# Mutants of a minibinder against a Thermoprotei endonuclease domain

The target is a tRNA intron endonuclease catalytic domain-containing protein from Thermoprotei, and the binder is an 89-residue minibinder. All structures and outcomes here are computed predictions, not measurements, and real binding may differ.

Target sequence: MIVLRAGDKITVVKGDERYREGETIDLFEASYLVYSGRAKAIDEKGEELGVKELFMRYASGDLWWIYFTVFTDLASRGRRIRRGYGDRSIIVEHEGEKYMVYVTEEGARVPLITLLSWIESSQHKDMIPVIAVVDMYGDVTYYQAMSISLKKLQL

Starting design: DVKLNFIPLRILLSKEKDMYTVILLSPRPGGMPSSKETMGQLILKAMKKLFDEGIDPFADEDEDEEEIEVSPETVEKLKKIAIKIAESQ

The predicted pose of the binder on its target:
């Protein structure tokens, strides 16, 4: 069993052939190892931490719960999850496809230029752009996002 | 700005001089999108076909705003066209 310590960063204190002692592990990978039972995480006092506590400590901002909610939903479906390439993004792999998932709360206002930026960034990386919207009940809806440019018709 | 709400399928339109930029947000019930073709992908095909045929499905949309959400009436028209195209194949 891998042992992780939750300090300034999440570090390996007892590893295996894949995870070396002293290695830093990002929040999503660490949470997946804990969720799947391959690792346990301990704080500086040696007390065990669950996935929720990891997100409370390491997820950005006051909205840690939306990341925890999306993580739990995807992990419960057997999806492999890791850090994305920017704010609010995670990468999900399933059946040979890669998805760039942008996480947001219901009712958020998002400029169209930001949506286009997310779509273009994902396509540049050969990933399918997805938006995950978390409602106030903790339910997650996934949208596949697509864009097209069409020339206006002359009249 | 666009307010992100749940269900149904949404089409967002940005109007420029010579171009529409169209964003489709296609929900999938029960979870993560799959590689299987969705209604949004069918609608995208329908839009391309209409524009290639010289038909502008957005002609009646609000002209005062540069960024709009496409009306439910137009979304339903596009859904019907997309289904027709898919059934003919």
């Amino acid at each position: 069993m891998i042992v992780l310590r939750a300090g300034d960063k999440i570090t390996v204190v007892k590893g295996d052939e894949r995870y070396r002692e002293g290695e830093t592990i990002d929040l999503f990978e660490a949470s997946y190892l804990v969720y799947s039972g391959r690792a346990k995480a301990i704080d500086e006092k040696g007390e065990e931490l669950g996935v929720k506590e990891l997100f409370m400590r390491y997820a950005s901002g006051d909205l840690w719960w939306i990341y925890f909610t999306v993580f739990t939903d995807l992990a419960s479906r057997g999806r492999r999850i890791r850090r994305g390439y920017g704010d609010r993004s995670i990468i999900v792999e399933h059946e040979g496809e890669k998805y760039m998932v942008y996480v947001t709360e219901e009712g958020a206002r998002v400029p169209l230029i930001t949506l286009l930026s997310w779509i273009e960034s994902s396509q540049h990386k050969d990933m399918i752009p997805v938006i995950a919207v978390v409602d106030m009940y903790g339910d997650v809806t996934y949208y596949q996002a697509m864009s097209i440019s069409l020339k206006k018709l002359q009249l | 700005d666009v307010k992100l709400n749940f269900i149904p399928l949404r089409i967002l339109l940005s109007k420029e001089k010579d171009m529409y930029t169209v964003i489709l947000l296609s929900p999938r019930p029960g979870g993560m999108p799959s590689s299987k073709e969705t209604m949004g992908q069918l609608i995208l095909k329908a839009m391309k076909k209409l524009f290639d045929e010289g038909i502008d499905p957005f002609a009646d949309e609000d002209e005062d705003e540069e960024e709009i959400e496409v009306s439910p009436e137009t979304v339903e028209k596009l859904k019907k066209i997309a289904i027709k195209i898919a059934e003919s194949q």

The starting design sits on the target mainly by strand pairing. Binder V2 and L4 form backbone hydrogen bonds within target G107 to V110, while binder D18 to R28 runs antiparallel to target Y142 to K152. Binder T21 and I23 lean against the target helix around L116, and the loops following both binder strands add further contacts.

Each mutant is built on and compared with the template, meaning the best design so far.

## 1. R28V

Basically, R28V pushes predicted binding upward. In the loop just past the binder's third strand, R28 offers only backbone hydrogen bonding to target Y142. Valine keeps this and also packs against target Y142, Y143 and Q144. A compact, β-branched side chain probably suits this partly aromatic surface better than a long, charged one. The mutant becomes the template.

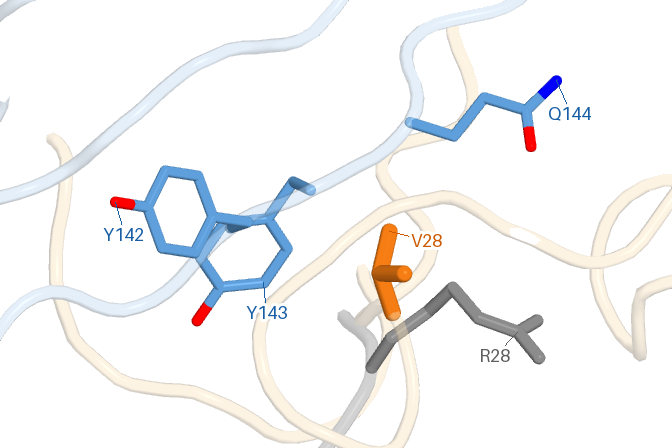
R28V, with the old side chain in gray, the new one in orange, and target Y142, Y143 and Q144 in blue. Dashes in these pictures mark polar contacts in a single prediction; a bond that most other predictions lack is treated as absent in the text.

## 2. F6Q

The loop mutation F6Q in the binder leaves modelled binding as is. F6 rests against target E106, V133, D135 and T141. Glutamine retains most of that packing and adds hydrogen bonds to target E106, T141 and the backbones of V133 and D139. These may simply offset the loss of the ring. The template is unchanged.

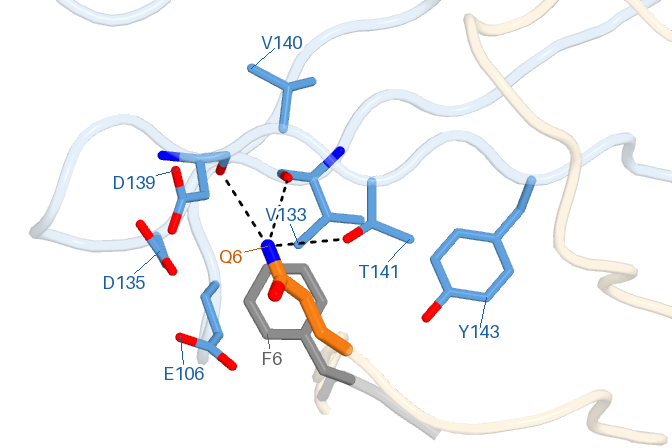
F6Q among target E106, V133, D135, D139 and T141.

## 3. K3L

Carrying K3L, the binder is predicted to bind like the template. K3, in the first strand, touches target G107, and leucine additionally reaches target R109. Neither that contact nor the removal of a positive charge near an arginine brings a clear benefit, so K3 stays.

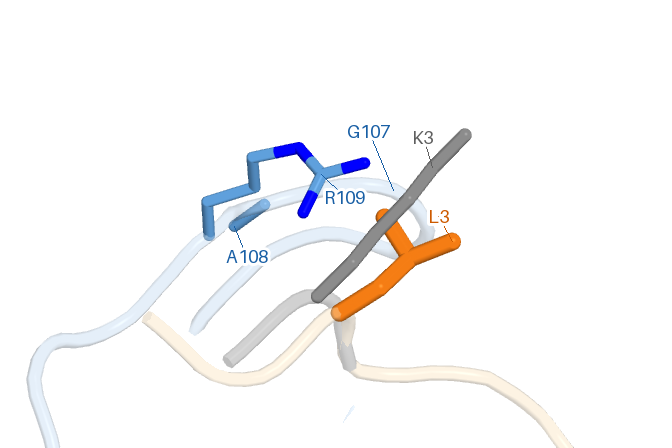
K3L beside target G107, A108 and R109.

## 4. K36H

Computed scoring of K36H against the target places it level with the template. Neither residue makes a lasting target contact from this binder loop, which probably explains the indifference. Elsewhere, binder P33 picks up target Q144 and binder K48 meets target I148. The mutation is not kept.

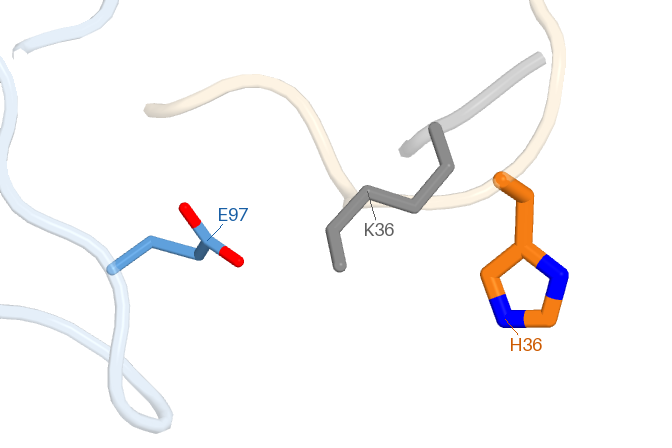
K36H shown with target E97.

## 5. F6K

F6K leaves the design an equally good binder in the model. Lysine loses the ring's contact with target E106 but still lies along target V133, D135 and T141. It adds a salt bridge to target D135 and hydrogen bonds to target T141 and the D139 backbone. As with glutamine, polar bonds seem to substitute for aromatic packing without surpassing it. The template stands.

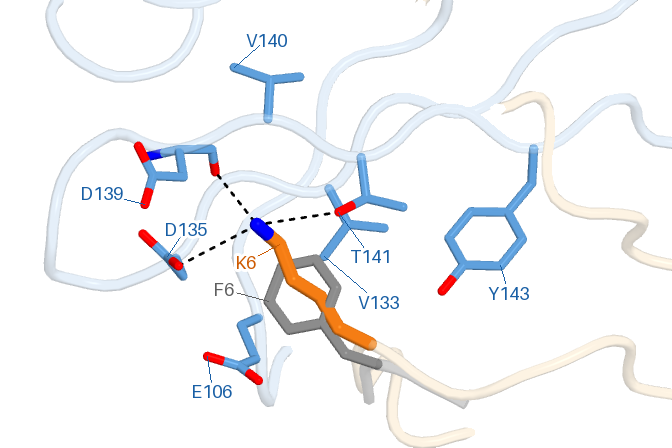
F6K among target V133, D135, D139 and T141.

## 6. T21F

If T21F is tested, it is expected to come out level with the template. T21, in the third strand, contacts target L116, and phenylalanine extends this to target S149. Binder I23 also gains target I119, and binder F51 gains target L153. The site appears to have room for a ring but no need of one, and T21 stays.

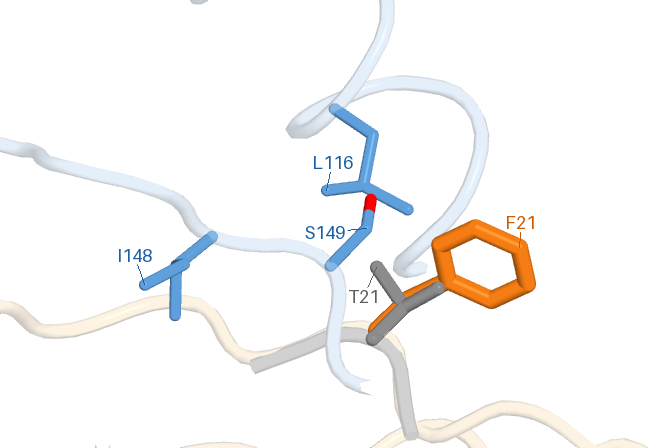
T21F near target L116, I148 and S149.

## 7. T21V

Basically, T21V moves predicted binding neither up nor down. Valine replaces the threonine hydroxyl with a methyl group and meets the same target residue, L116. Together with T21F, this suggests that extra hydrophobicity earns little here. The mutation is set aside.

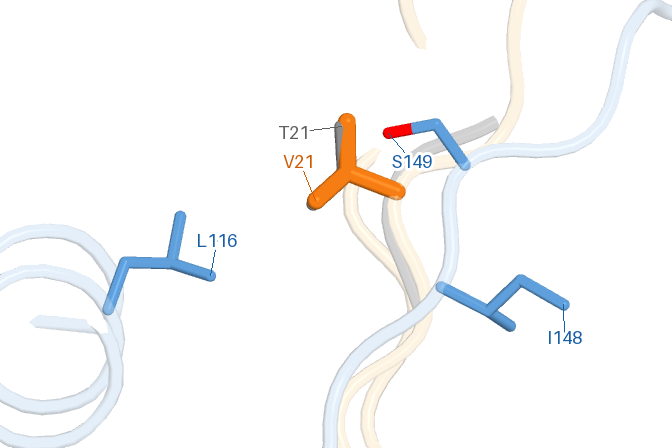
T21V near target L116, I148 and S149.

## 8. F6Q and I7G

The adjacent loop mutations F6Q and I7G in the binder strengthen predicted binding to the target. Q6 packs against the same target residues as F6 and again hydrogen-bonds to target E106, V133, D139 and T141. G7 keeps the backbone hydrogen bond to target Y143 that is I7's only contact. Nearby, binder V2 gains target L115 and binder N5 gains target E106.

Since F6Q alone is neutral, the gain appears to need I7G, either by itself or in cooperation with glutamine. Glycine allows backbone angles that isoleucine resists and may let the loop settle more comfortably. Both mutations join R28V in the template.

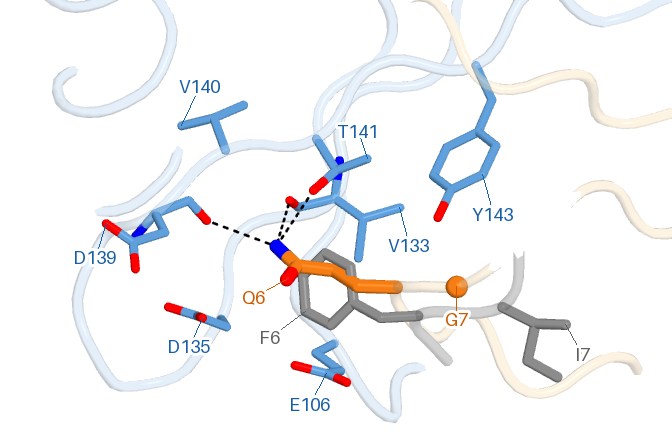
F6Q and I7G with target E106, V133, D135, D139, T141 and Y143.

## 9. L24I and M32R

Carrying L24I and M32R, the binder is expected to bind about as well as the template. Binder position 24 keeps its strand pairing with target M146. In the following loop, M32 lies against target V92, Y99 and Y142, whereas arginine turns to target H94 and forms salt bridges with E95 and E97. Binder P33 loses its hydrogen bond to target Y99. Charge pairing may compensate for the lost contacts, though the mutations' separate effects are unknown. Neither is kept.

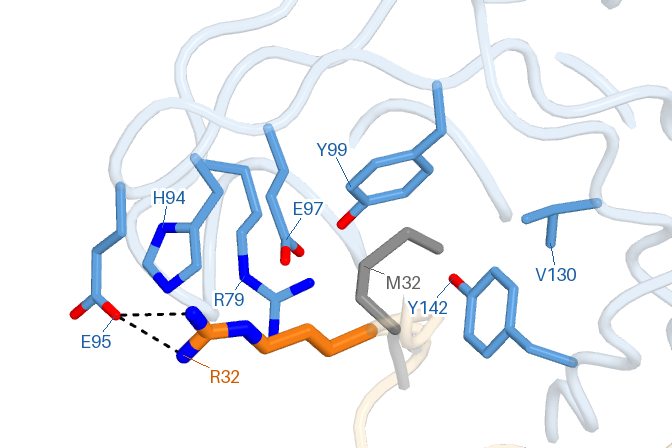
M32R with target H94, E95, E97, Y99 and Y142.

## 10. Y20R

Computed scoring of Y20R places it below the template. Y20, in the third strand, pairs with the backbone of target L150 and lays its ring against target K152. Arginine preserves the pairing but replaces the packing with a positive charge close to that lysine. Lost packing is a plausible cause, perhaps compounded by repulsion. Y20 stays.

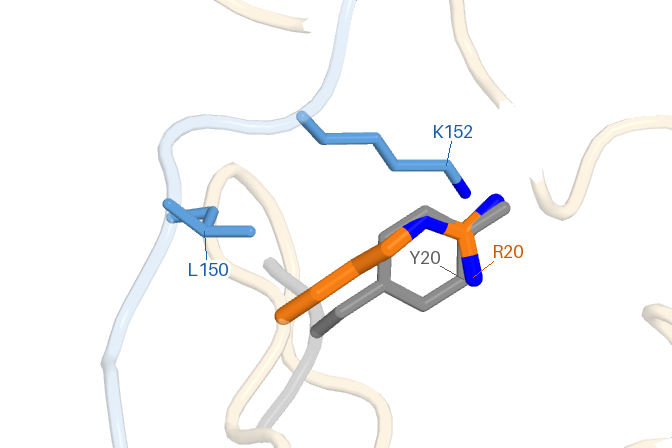
Y20R beside target L150 and K152.

## 11. P33E and E67K

P33E with E67K leaves the design a far weaker binder in the prediction. In the template, the binder's loop residue P33 nestles against target Y99, V130 and Q144, its backbone hydrogen-bonded to Y99. Binder E67, in the fourth strand, touches target L112.

The mutant cannot be placed reliably on the target, so there are no new contacts to explain the result. Glutamate may loosen the loop and bring charge into a largely nonpolar site, or the charge reversal at binder position 67 may be disruptive. Both mutations are dropped.

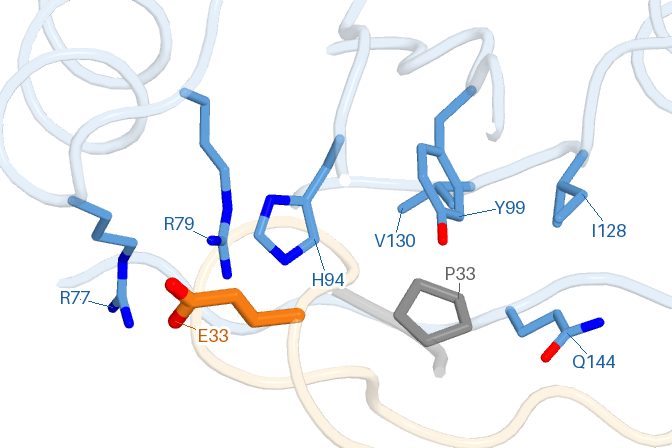
P33E laid onto the template's pose, with target R77, R79, Y99, V130 and Q144.

## 12. D1V

If D1V is tested, the prediction is a tie with the template. At the binder's N-terminus, aspartate and valine both contact target R109, V110 and P111, and neighbouring binder V2 gains packing against target V110. The terminal contacts seem to depend little on side-chain chemistry. D1 stays.

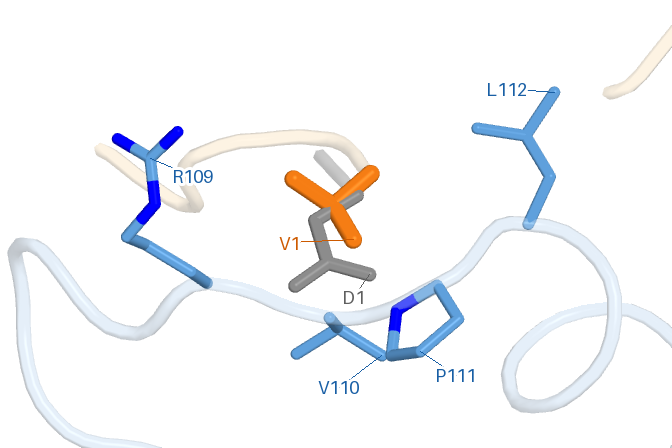
D1V beside target R109, V110, P111 and L112.

## 13. K3Y and Y20S

Basically, K3Y with Y20S pushes modelled binding downward. Binder position 3 shifts its contact from target G107 to R109. S20 holds the backbone pairing with target L150 but no longer packs against target K152. Y20R loses that same packing while K3L is neutral, so the missing ring at position 20 is the likelier cause, although this pair does not isolate it. Neither mutation is carried forward.

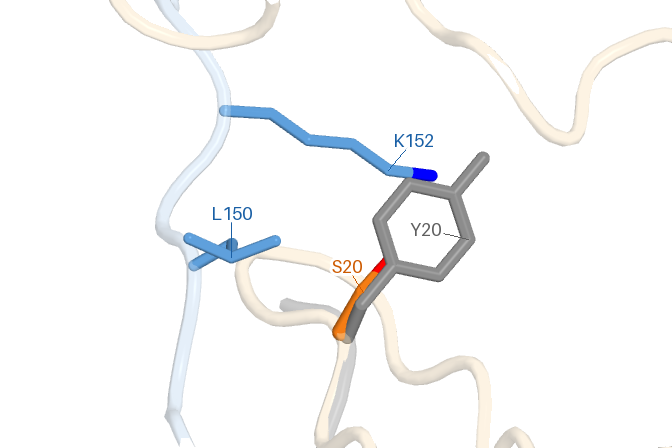
Y20S beside target L150 and K152.

## 14. N5S

The loop mutation N5S in the binder leaves predicted binding where it is. N5 touches target E106 and hydrogen-bonds to the backbone of target G107. Serine instead bonds through its own backbone to target Y143, while binder Q6 loses packing against target E106 and V133. The loop seems to have alternative arrangements of similar worth. N5 stays.

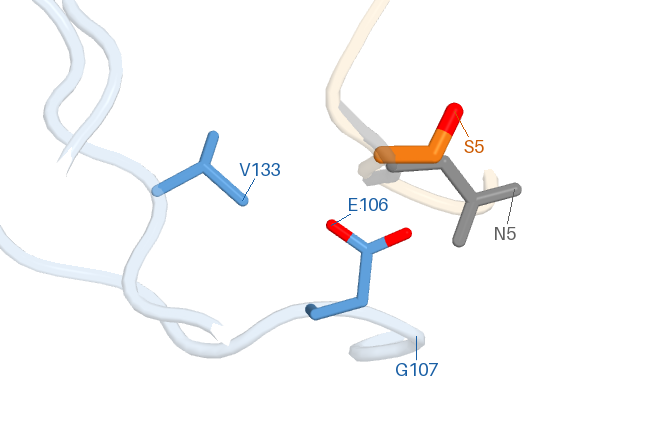
N5S near target E106, G107 and V133.

## 15. V2I and S26Q

Carrying V2I and S26Q, the binder is predicted to match the template. Both strand positions keep their backbone pairing, with target V110 and Q144 respectively. I2 still touches target L112 but loses L115, while Q26 adds packing against target M146. The changes may cancel, or each may matter little. Neither is kept.

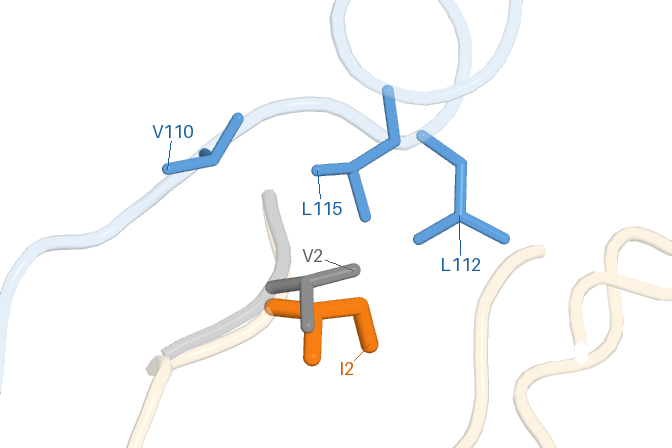
V2I with target V110, L112 and L115.

## The overall best design

The best design is mutant 8, which carries F6Q, I7G and R28V and is predicted to bind far better than the starting design.

Final sequence: DVKLNQGPLRILLSKEKDMYTVILLSPVPGGMPSSKETMGQLILKAMKKLFDEGIDPFADEDEDEEEIEVSPETVEKLKKIAIKIAESQ

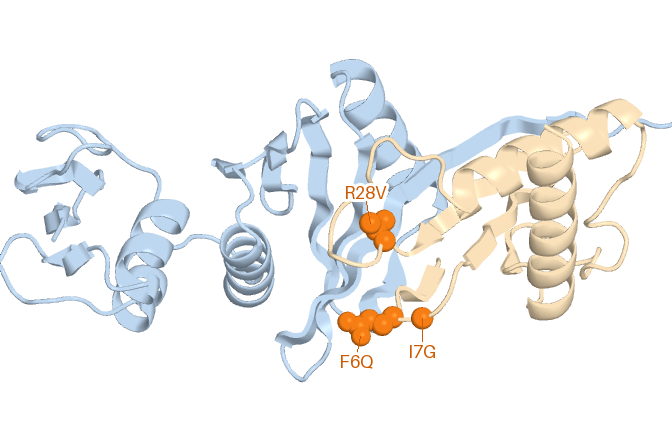
The final complex, with the target in pale blue, the binder in pale orange, and side chains that differ from the start as orange spheres.

## What this target wants from a binder

The predictions favor an interface built on backbone pairing, with binder V2 and L4 along target G107 to V110, and binder D18 to V28 along target Y142 to K152. Nonpolar side chains accompany this pairing: binder V2 and I23 cover the target helix around L112 and L115, while binder V22, L44 and F51 cover target I148 and L150.

At binder position 28 they favor compact, nonpolar valine over arginine against target Y142 to Q144. In the first loop they favor glycine at position 7 alongside a hydrogen-bonding glutamine at position 6. At position 20 they favor tyrosine, whose ring lies against target K152.

The predictions argue against a positive charge at binder position 20, and probably against a small side chain there. They argue strongly against combining P33E with E67K, so retaining binder P33 and E67 is the cautious choice. The other substitutions that come out level, at binder positions 1, 2, 3, 5, 21, 24, 26, 32 and 36, suggest room for variation, and show that an added contact or salt bridge does not by itself improve predicted binding.